Biochemist: The target is an HTH merR-type domain-containing protein from Hyphomicrobiales: MSIFNAEFVTGQVLVAADVTNSALQTWIRRNLLVGHKNHEIDMPGSPGIKRKFSFFNVMEIAIAKALVDLGVELADAFKAAALFAHTGDDDRLPSLPFRGVGFTLLCVSGPHSHAVQWKPDVDTVADVRVMLRQPKGWTTLEVMPVFDRVTVTLGYHPSAVVDEAYGED

The starting binder is a nanobody, numbered sequentially rather than by an antibody scheme: QVQLAETGGGLVQPGGARTLSCAASESIFRFNAIGWYRQAPGKPRELVAEINMSGITNYGDSLKGRFTISRDNAANTVNLQMNNLAPEDTALYYCNARRYRDGERIDYWGQGTQVTVSS

Modelled complex:
């Protein structure tokens, strides 16, 4: 089954996103996640009802967790994670790194974020600065370690996921 | 070979409802934003609604609330539910799939299905 059609339960999400159950349940309760609500937590006497998470939900959680660990303010971390996981860019599919050579970096300053395919020999900070509204500095997350952990933990090969998504139509 | 196939067009009474369905090949369905455009005679083609692979929707102006787009991942279909139809909704409705590749937008179009709200 393709990762893009699979559904995951809470226990898989905790390991894949490197997040505690307490943190995840708090984030769900606060409605911080796209497409998830606090109803399951509030349902008295509902044994065995398991939340289902898409790959895009798991990546949102994983990216948000990684940004929080880097000191990004919670609201800003979830805003950036939602954009990365669910919207994508012109050359990048939702939740995926950019195809091809370079580093997939997610750059965040306050409420602004920008994903860039960084090629050390060609790229400068100028475009990042414009996209982040001319900040004095910003946080940079390397997406690939997060993506690799999520995909491997969920039982998939990172390169196979990328090749499936960006493959020829 | 047909990559997008529309069904569900036809004649509808004013105030009526209709659901359009777009069937896509698996690769087109999974990795494209899929949606609907419409074109009335003598008018430019306009966005009705689209839904991306993560389920994020985008609606044309003034159509949200009457029209609902959804995706059925099991059937590889994108459905447009149209409610409270008016003569102004008479148009040829096209399924569209779009993606970007190397910074270039690539579009796939169906042949279209006619929706006519009775005169």
């Amino acid at each position: 089954m393709s990762i893009f059609n699979a559904e995951f339960v809470t226990g898989q999400v905790l390991v894949a996103a490197d997040v505690t159950n307490s943190a995840l349940q708090t984030w769900i309760r606060r409605n911080l996640l796209v497409g998830h609500k606090n109803h399951e937590i509030d349902m008295p006497g509902s044994p065995g009802i398991k939340r289902k998470f898409s790959f895009f939900n798991v990546m949102e959680i994983a990216i948000a967790k990684a940004l929080v660990d880097l000191g990004v303010e919670l609201a800003d971390a979830f805003k950036a994670a939602a954009l990365f996981a669910h919207t994508g860019d012109d050359d990048r599919l939702p939740s995926l790194p950019f195809r091809g050579v370079g580093f997939t970096l997610l750059c965040v300053s306050g409420p602004h974020s920008h994903a860039v395919q960084w090629k050390p020999d060609v790229d400068t900070v100028a475009d990042v600065r414009v996209m982040l509204r001319q900040p004095k500095g910003w946080t940079t997350l390397e997406v690939m370690p997060v993506f690799d952990r999520v995909t491997v933990t969920l039982g998939y090969h990172p390169s196979a996921v990328v090749d499936e998504a960006y493959g020829e139509d | 070979q047909v990559q997008l196939a529309e069904t569900g067009g036809g004649l509808v009474q004013p105030g009526g409802a209709r659901t359009l369905s777009c069937a896509a090949s698996e690769s087109i369905f999974r990795f494209n934003a899929i949606g609907w455009y419409r074109q009335a005679p003598g008018k430019p083609r306009e966005l009705v609604a689209e839904i991306n692979m993560s389920g994020i929707t985008n609606y044309g102006d003034s159509l949200k609330g009457r029209f609902t787009i959804s995706r059925d991942n099991a059937a590889n279909t994108v459905n447009l539910q149209m409610n409270n139809l008016a003569p102004e909704d008479t148009a040829l409705y096209y399924c569209n799939a779009r993606r970007y590749r190397d910074g270039e937008r690539i579009d796939y179009w169906g042949q279209g299905t006619q929706v006519t709200v009775s005169s």

Where do they meet?

Structural biologist: The target offers a hydrophobic patch of F4, F56, L93 and P94, bordered by H86, an acidic loop spanning D89 to D91, and a stretch from E164 to E168. All the structures and binding effects here come from computation, not measurement. Each mutant is compared with the parent, the best design so far.

Biochemist: Does the M53D mutant bind less or more avidly than the starting nanobody?

Structural biologist: Far less avidly, by prediction. M53 in CDR2 nestles against target F4, F56, L93 and P94, and with aspartate no reliable pose emerges. Burying a charge in that greasy patch is probably costly.

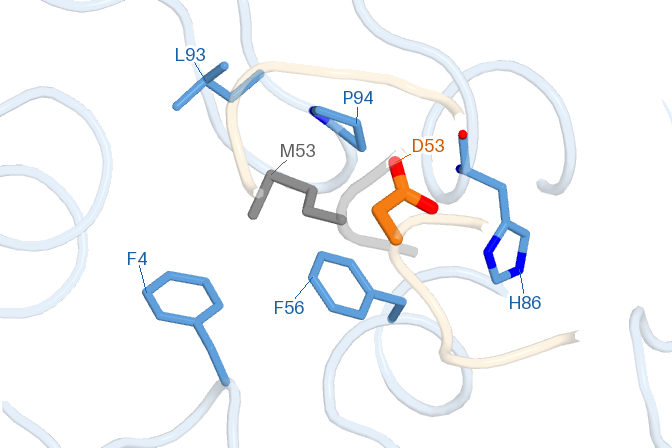
M53D beside target F4, F56, L93 and P94, with the old side chain gray, the new one orange and target residues blue. In every panel, a dashed line is a polar contact in that particular model; the description keeps to bonds found in a majority of the models.

Biochemist: Does G103K hold on to the target more tightly?

Structural biologist: Seemingly yes, in the model, and it becomes the parent. The contacts don't explain why: this CDR3 position loses a backbone hydrogen bond to target D91, and the lysine lands near the target's similarly charged K119.

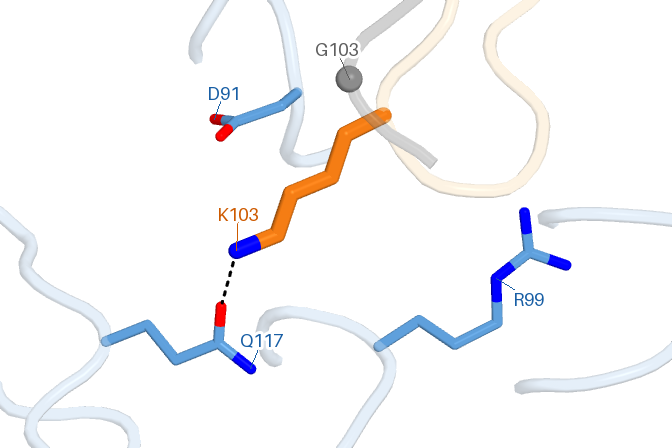
G103K near target D91, R99 and Q117, with the old binder overlaid on the new pose.

Biochemist: What would you expect from R30Y/S54L/Y108Q?

Structural biologist: Expect much weaker binding, with no dependable pose. In the parent, CDR1's R30 forms a salt bridge with target E164, CDR2's S54 touches target F56 and hydrogen-bonds to H86, and CDR3's Y108 grazes target D169. Leucine may crowd position 54, but its effect isn't isolated.

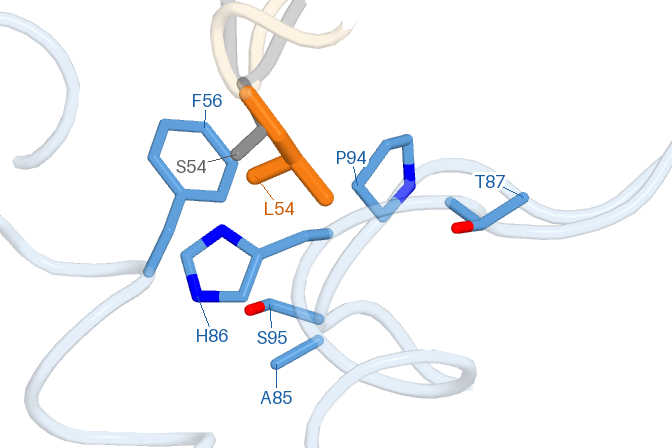
S54L overlaid on the parent's pose, near target F56, H86 and P94.

Biochemist: Is Y100G a less or more avid binder?

Structural biologist: Far less avid, the prediction says. Y100 in CDR3 lies against target D90 and D91, while the mutant cannot be placed with confidence. Glycine removes that packing surface and may loosen the loop.

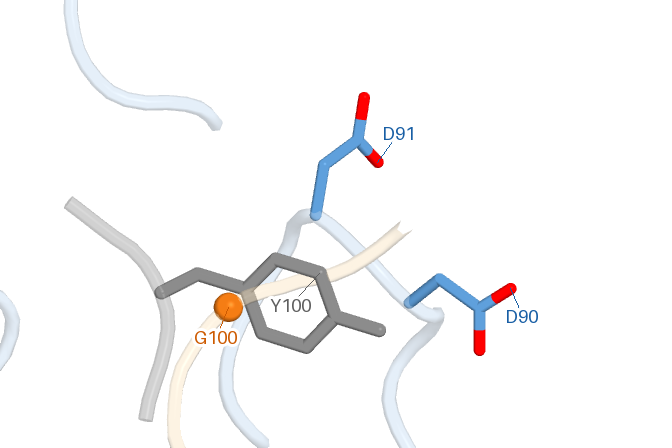
Y100G overlaid on the parent's pose, near target D90 and D91.

Biochemist: Does N52S/Y108W grip more tightly?

Structural biologist: Seemingly not; its predicted grip loosens greatly, leaving the pose uncertain. CDR2's N52 hydrogen-bonds to the backbone of target H86, whereas Y108 only brushes the target. Serine may be too short for that bond, though tryptophan could also contribute.

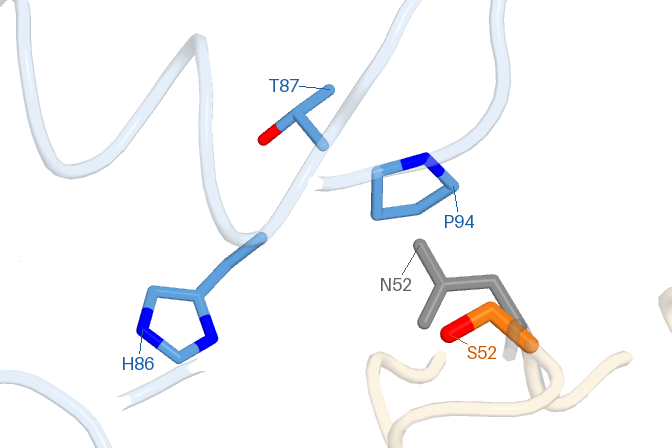
N52S overlaid on the parent's pose, near target H86, T87 and P94.

Biochemist: What should I expect from K103A?

Structural biologist: Expect far weaker binding, with no convincing pose. The lysine's only notable target neighbour is the positive K119, and glycine is tolerated here, so the contacts leave this loss unexplained.

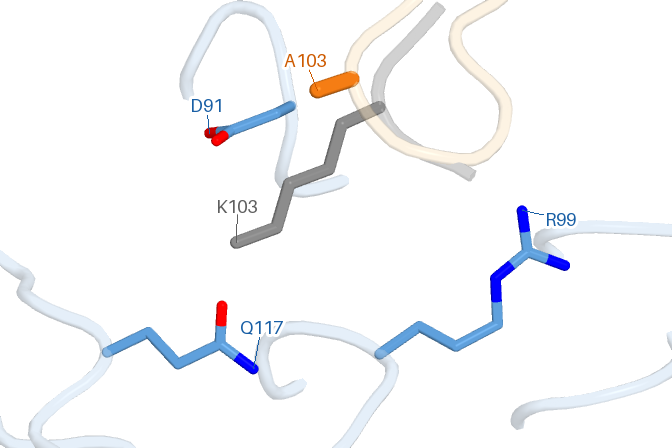
K103A overlaid on the parent's pose, near target D91, R99 and Q117.

Biochemist: Does S54N/K103Y/Y108W bind less or more avidly?

Structural biologist: Much less avidly, as computed, and no trustworthy pose appears. It replaces the serine bonded to target H86, removes the lysine and enlarges a peripheral ring. Any of these could contribute.

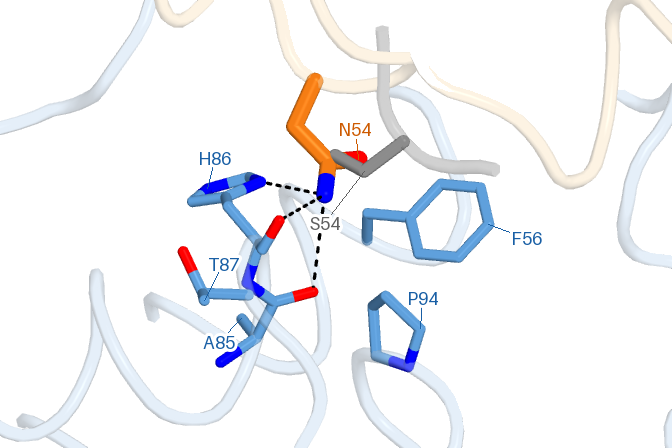
S54N near target F56, H86 and P94.

Biochemist: Does F29D/D102F hold on more tightly?

Structural biologist: Seemingly not; its modelled hold is far looser and its placement unresolved. F29 in CDR1 rests on target F4, while D102 in CDR3 has no consistent partner. Trading an aromatic contact for a charge is a plausible cause, though the mutations come together.

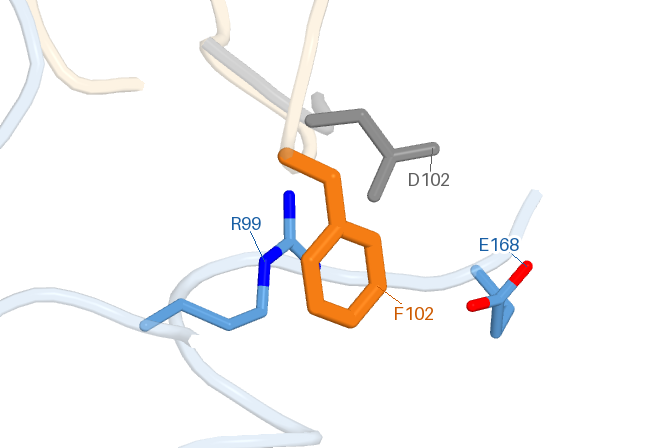
D102F overlaid on the parent's pose, near target R99 and E168.

Biochemist: What would you expect with R30P?

Structural biologist: Expect roughly unchanged binding, so the parent stays. The salt bridge to target E164 gives way to glancing contacts with L93, E164 and A165. That suggests the bridge is dispensable, unless proline compensates by stiffening the loop.

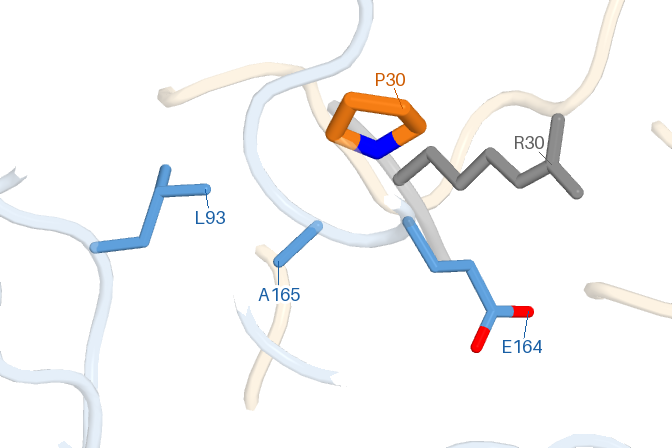
R30P near target L93, E164 and A165.

Biochemist: Is F29N/S54A/R98Y less or more avid than the parent?

Structural biologist: More avid, by prediction, and all three mutations carry forward. N29 still touches target F4 and adds a hydrogen bond to N5. A54 gives up the hydrogen bond to target H86 but fits against F56, H86 and now P94, which suits a methyl group. Y98 in CDR3 makes no lasting contact. The credit can't be assigned to any one.

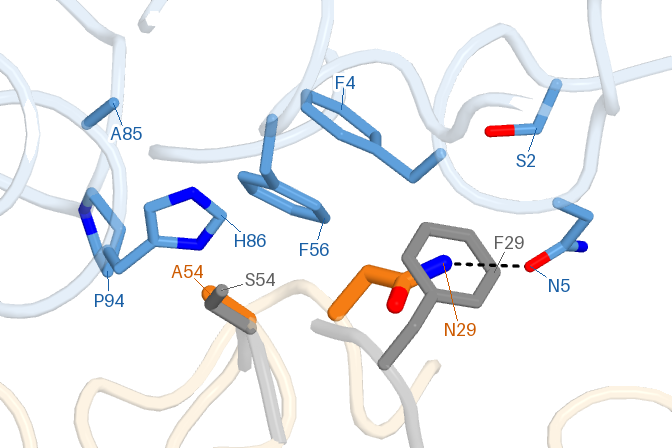
S54A and F29N near target F4, N5, F56, H86 and P94.

Biochemist: Does R30G/N52D tighten the grip?

Structural biologist: Seemingly not; the computed grip slackens sharply, without a reliable pose. R30 only skims the target in this parent, but N52 still bonds to the target's H86 backbone. Aspartate's side chain cannot donate a hydrogen bond and brings charge toward an acidic region, which may matter alongside glycine's flexibility.

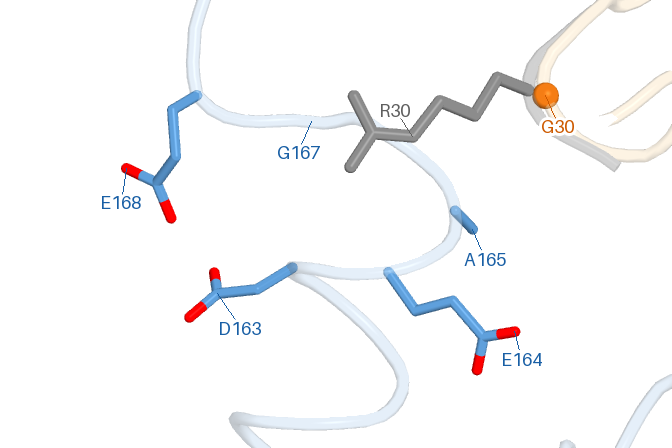
R30G overlaid on the parent's pose, near target E164, A165, G167 and E168.

Biochemist: What would R30T/Y100L do?

Structural biologist: Expect much weaker binding. T30 still brushes target E164 and A165, and L100 still meets D90 and D91. Elsewhere, however, binder N32 loses its hydrogen bond to the target's D90 backbone, and framework N73 loses its bond to target N5. The replacements may subtly change how the nanobody sits.

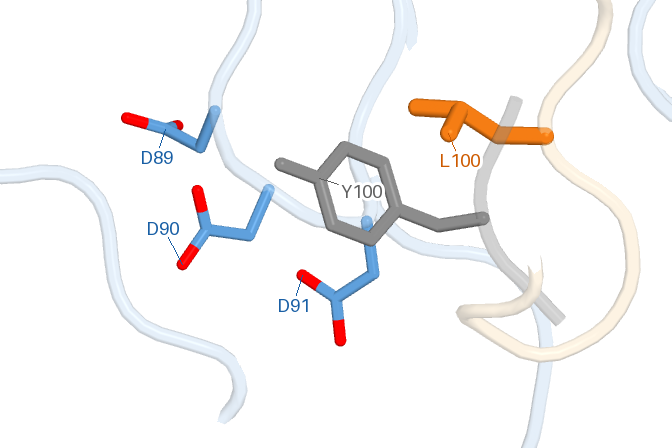
Y100L near target D89, D90 and D91.

Biochemist: Does N29F/N32Q bind less or more avidly?

Structural biologist: More avidly in the model, making it the new parent. The restored F29 leans on target F4 and N5, giving up the hydrogen bond. Also in CDR1, Q32 stays against target L93 and swaps a backbone bond to D90 for bonds to the D89 and R92 backbones, perhaps through its longer reach. Binder K103 also gains a backbone hydrogen bond to target D91. Neither mutation is seen alone.

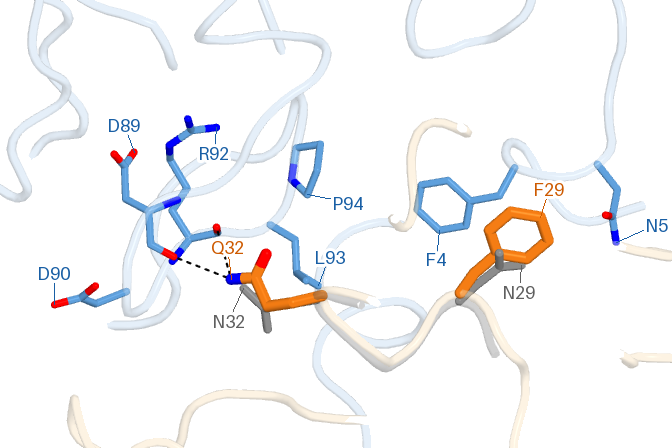
N32Q and N29F near target F4, N5, D89, R92 and L93.

Biochemist: Does M53I/A54S/E104K hold the target more tightly?

Structural biologist: Seemingly not; its predicted grip loosens. I53 keeps target F4, F56 and P94 but loses L93. S54 regains the hydrogen bond to target H86 but loses P94. Position 104 in CDR3 has no stable contact either way, so reduced hydrophobic packing is a reasonable guess.

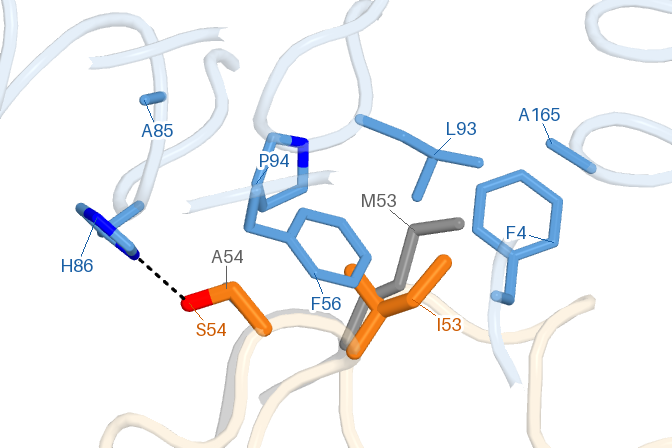
M53I and A54S near target F4, F56, H86, L93 and P94.

Biochemist: What would you expect if Y100D were applied?

Structural biologist: Expect far weaker binding. The packing against target D90 and D91 disappears, the pose shifts, and binder N73 loses its bond to target N5. The acidic loop probably repels aspartate, which also lacks tyrosine's broad ring.

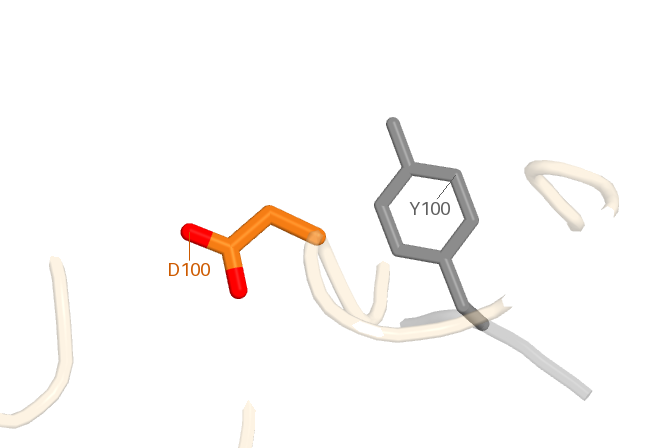
Y100D with the old binder overlaid on the new pose and no target residue close enough to draw.

Biochemist: Is R30Q/Y100Q/R101H less or more avid?

Structural biologist: Much less avid, as modelled. R30's packing against target A165 and G167 becomes a light touch on E164 and A165, and Q100 keeps target D90 but not D91. CDR3's R101 trades a salt bridge with target E168 for a histidine hydrogen bond to target R99. Binder K103 also loses the salt bridge to target D91 that it makes in this parent. Both packing and charge pairing seem to suffer.

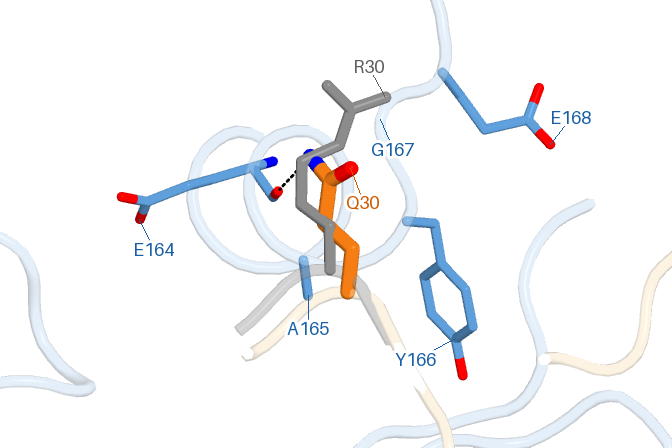
R30Q near target E164, A165, G167 and E168.

Biochemist: Does N52L/A54I/D102K grip more firmly?

Structural biologist: Seemingly not; the predicted grip is far weaker, with no credible pose. L52 cannot make asparagine's hydrogen bond to target H86, and I54 may overfill the space beside target F56 and P94. D102 only grazes target D91, so I suspect the CDR2 pair, without proof.

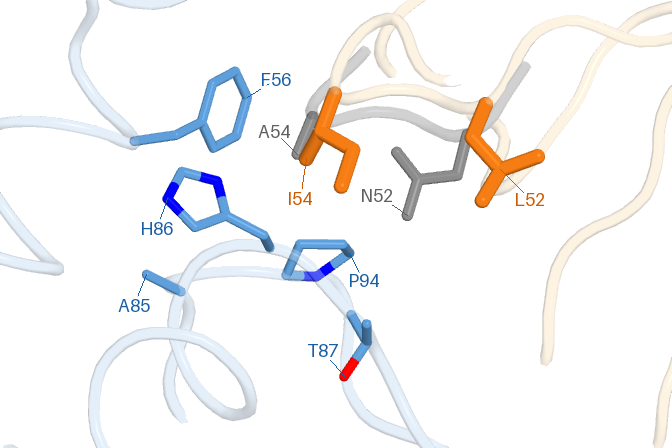
A54I and N52L near target F56, H86 and P94.

Biochemist: What do you expect from F31I/N52R/R101K?

Structural biologist: Expect much weaker binding, again with uncertain placement. CDR1's F31 just reaches target L93, and lysine could in principle preserve R101's salt bridge to target E168. Bulky arginine may disrupt N52's backbone bond, but the effects can't be separated.

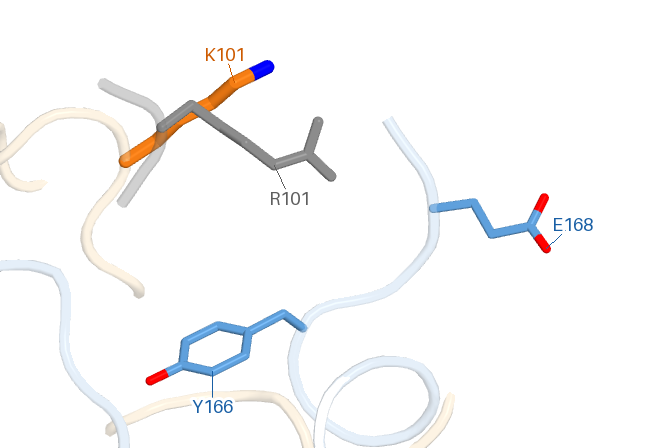
R101K near target Y166 and E168.

Biochemist: Which design comes out best overall?

Structural biologist: The one carrying N32Q/S54A/R98Y/G103K. It is predicted to bind far better than the start, with a confidently modelled interface: QVQLAETGGGLVQPGGARTLSCAASESIFRFQAIGWYRQAPGKPRELVAEINMAGITNYGDSLKGRFTISRDNAANTVNLQMNNLAPEDTALYYCNAYRYRDKERIDYWGQGTQVTVSS

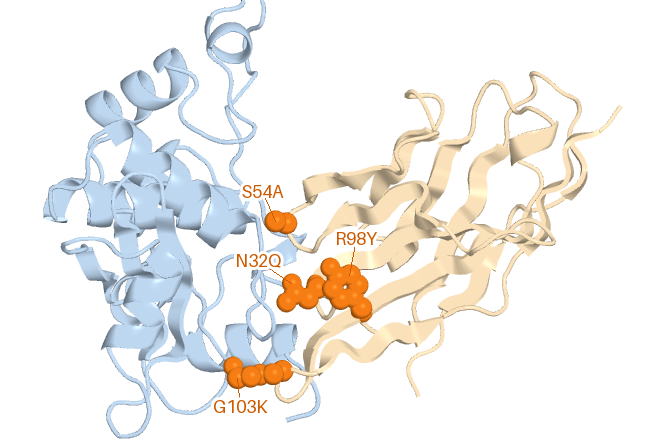
The whole final complex, with the target pale blue, the binder pale orange and side chains that differ from the start as orange spheres.

Biochemist: So what does this target want from a binder?

Structural biologist: At the target's hydrophobic patch, the predictions favor a long, flexible methionine at binder position 53 and a small residue at 54, with F29 against target F4 and I56 against target H86. Around that, they favor amides: Q32 and N52 bond to the target's backbone, and N73 to target N5. Toward the acidic surfaces, they favor tyrosine at 100 and positive side chains at 101 and 103, paired with target E168 and D91 respectively. Position 30 seems less demanding, at least for proline.

They disfavor aspartate at 53 or 100, glycine at 100 and alanine at 103. Every mutant that replaces N52 or Y100, or puts something larger than serine at 54, also fares far worse, although the evidence at 52 and 54 comes entirely from combined mutations.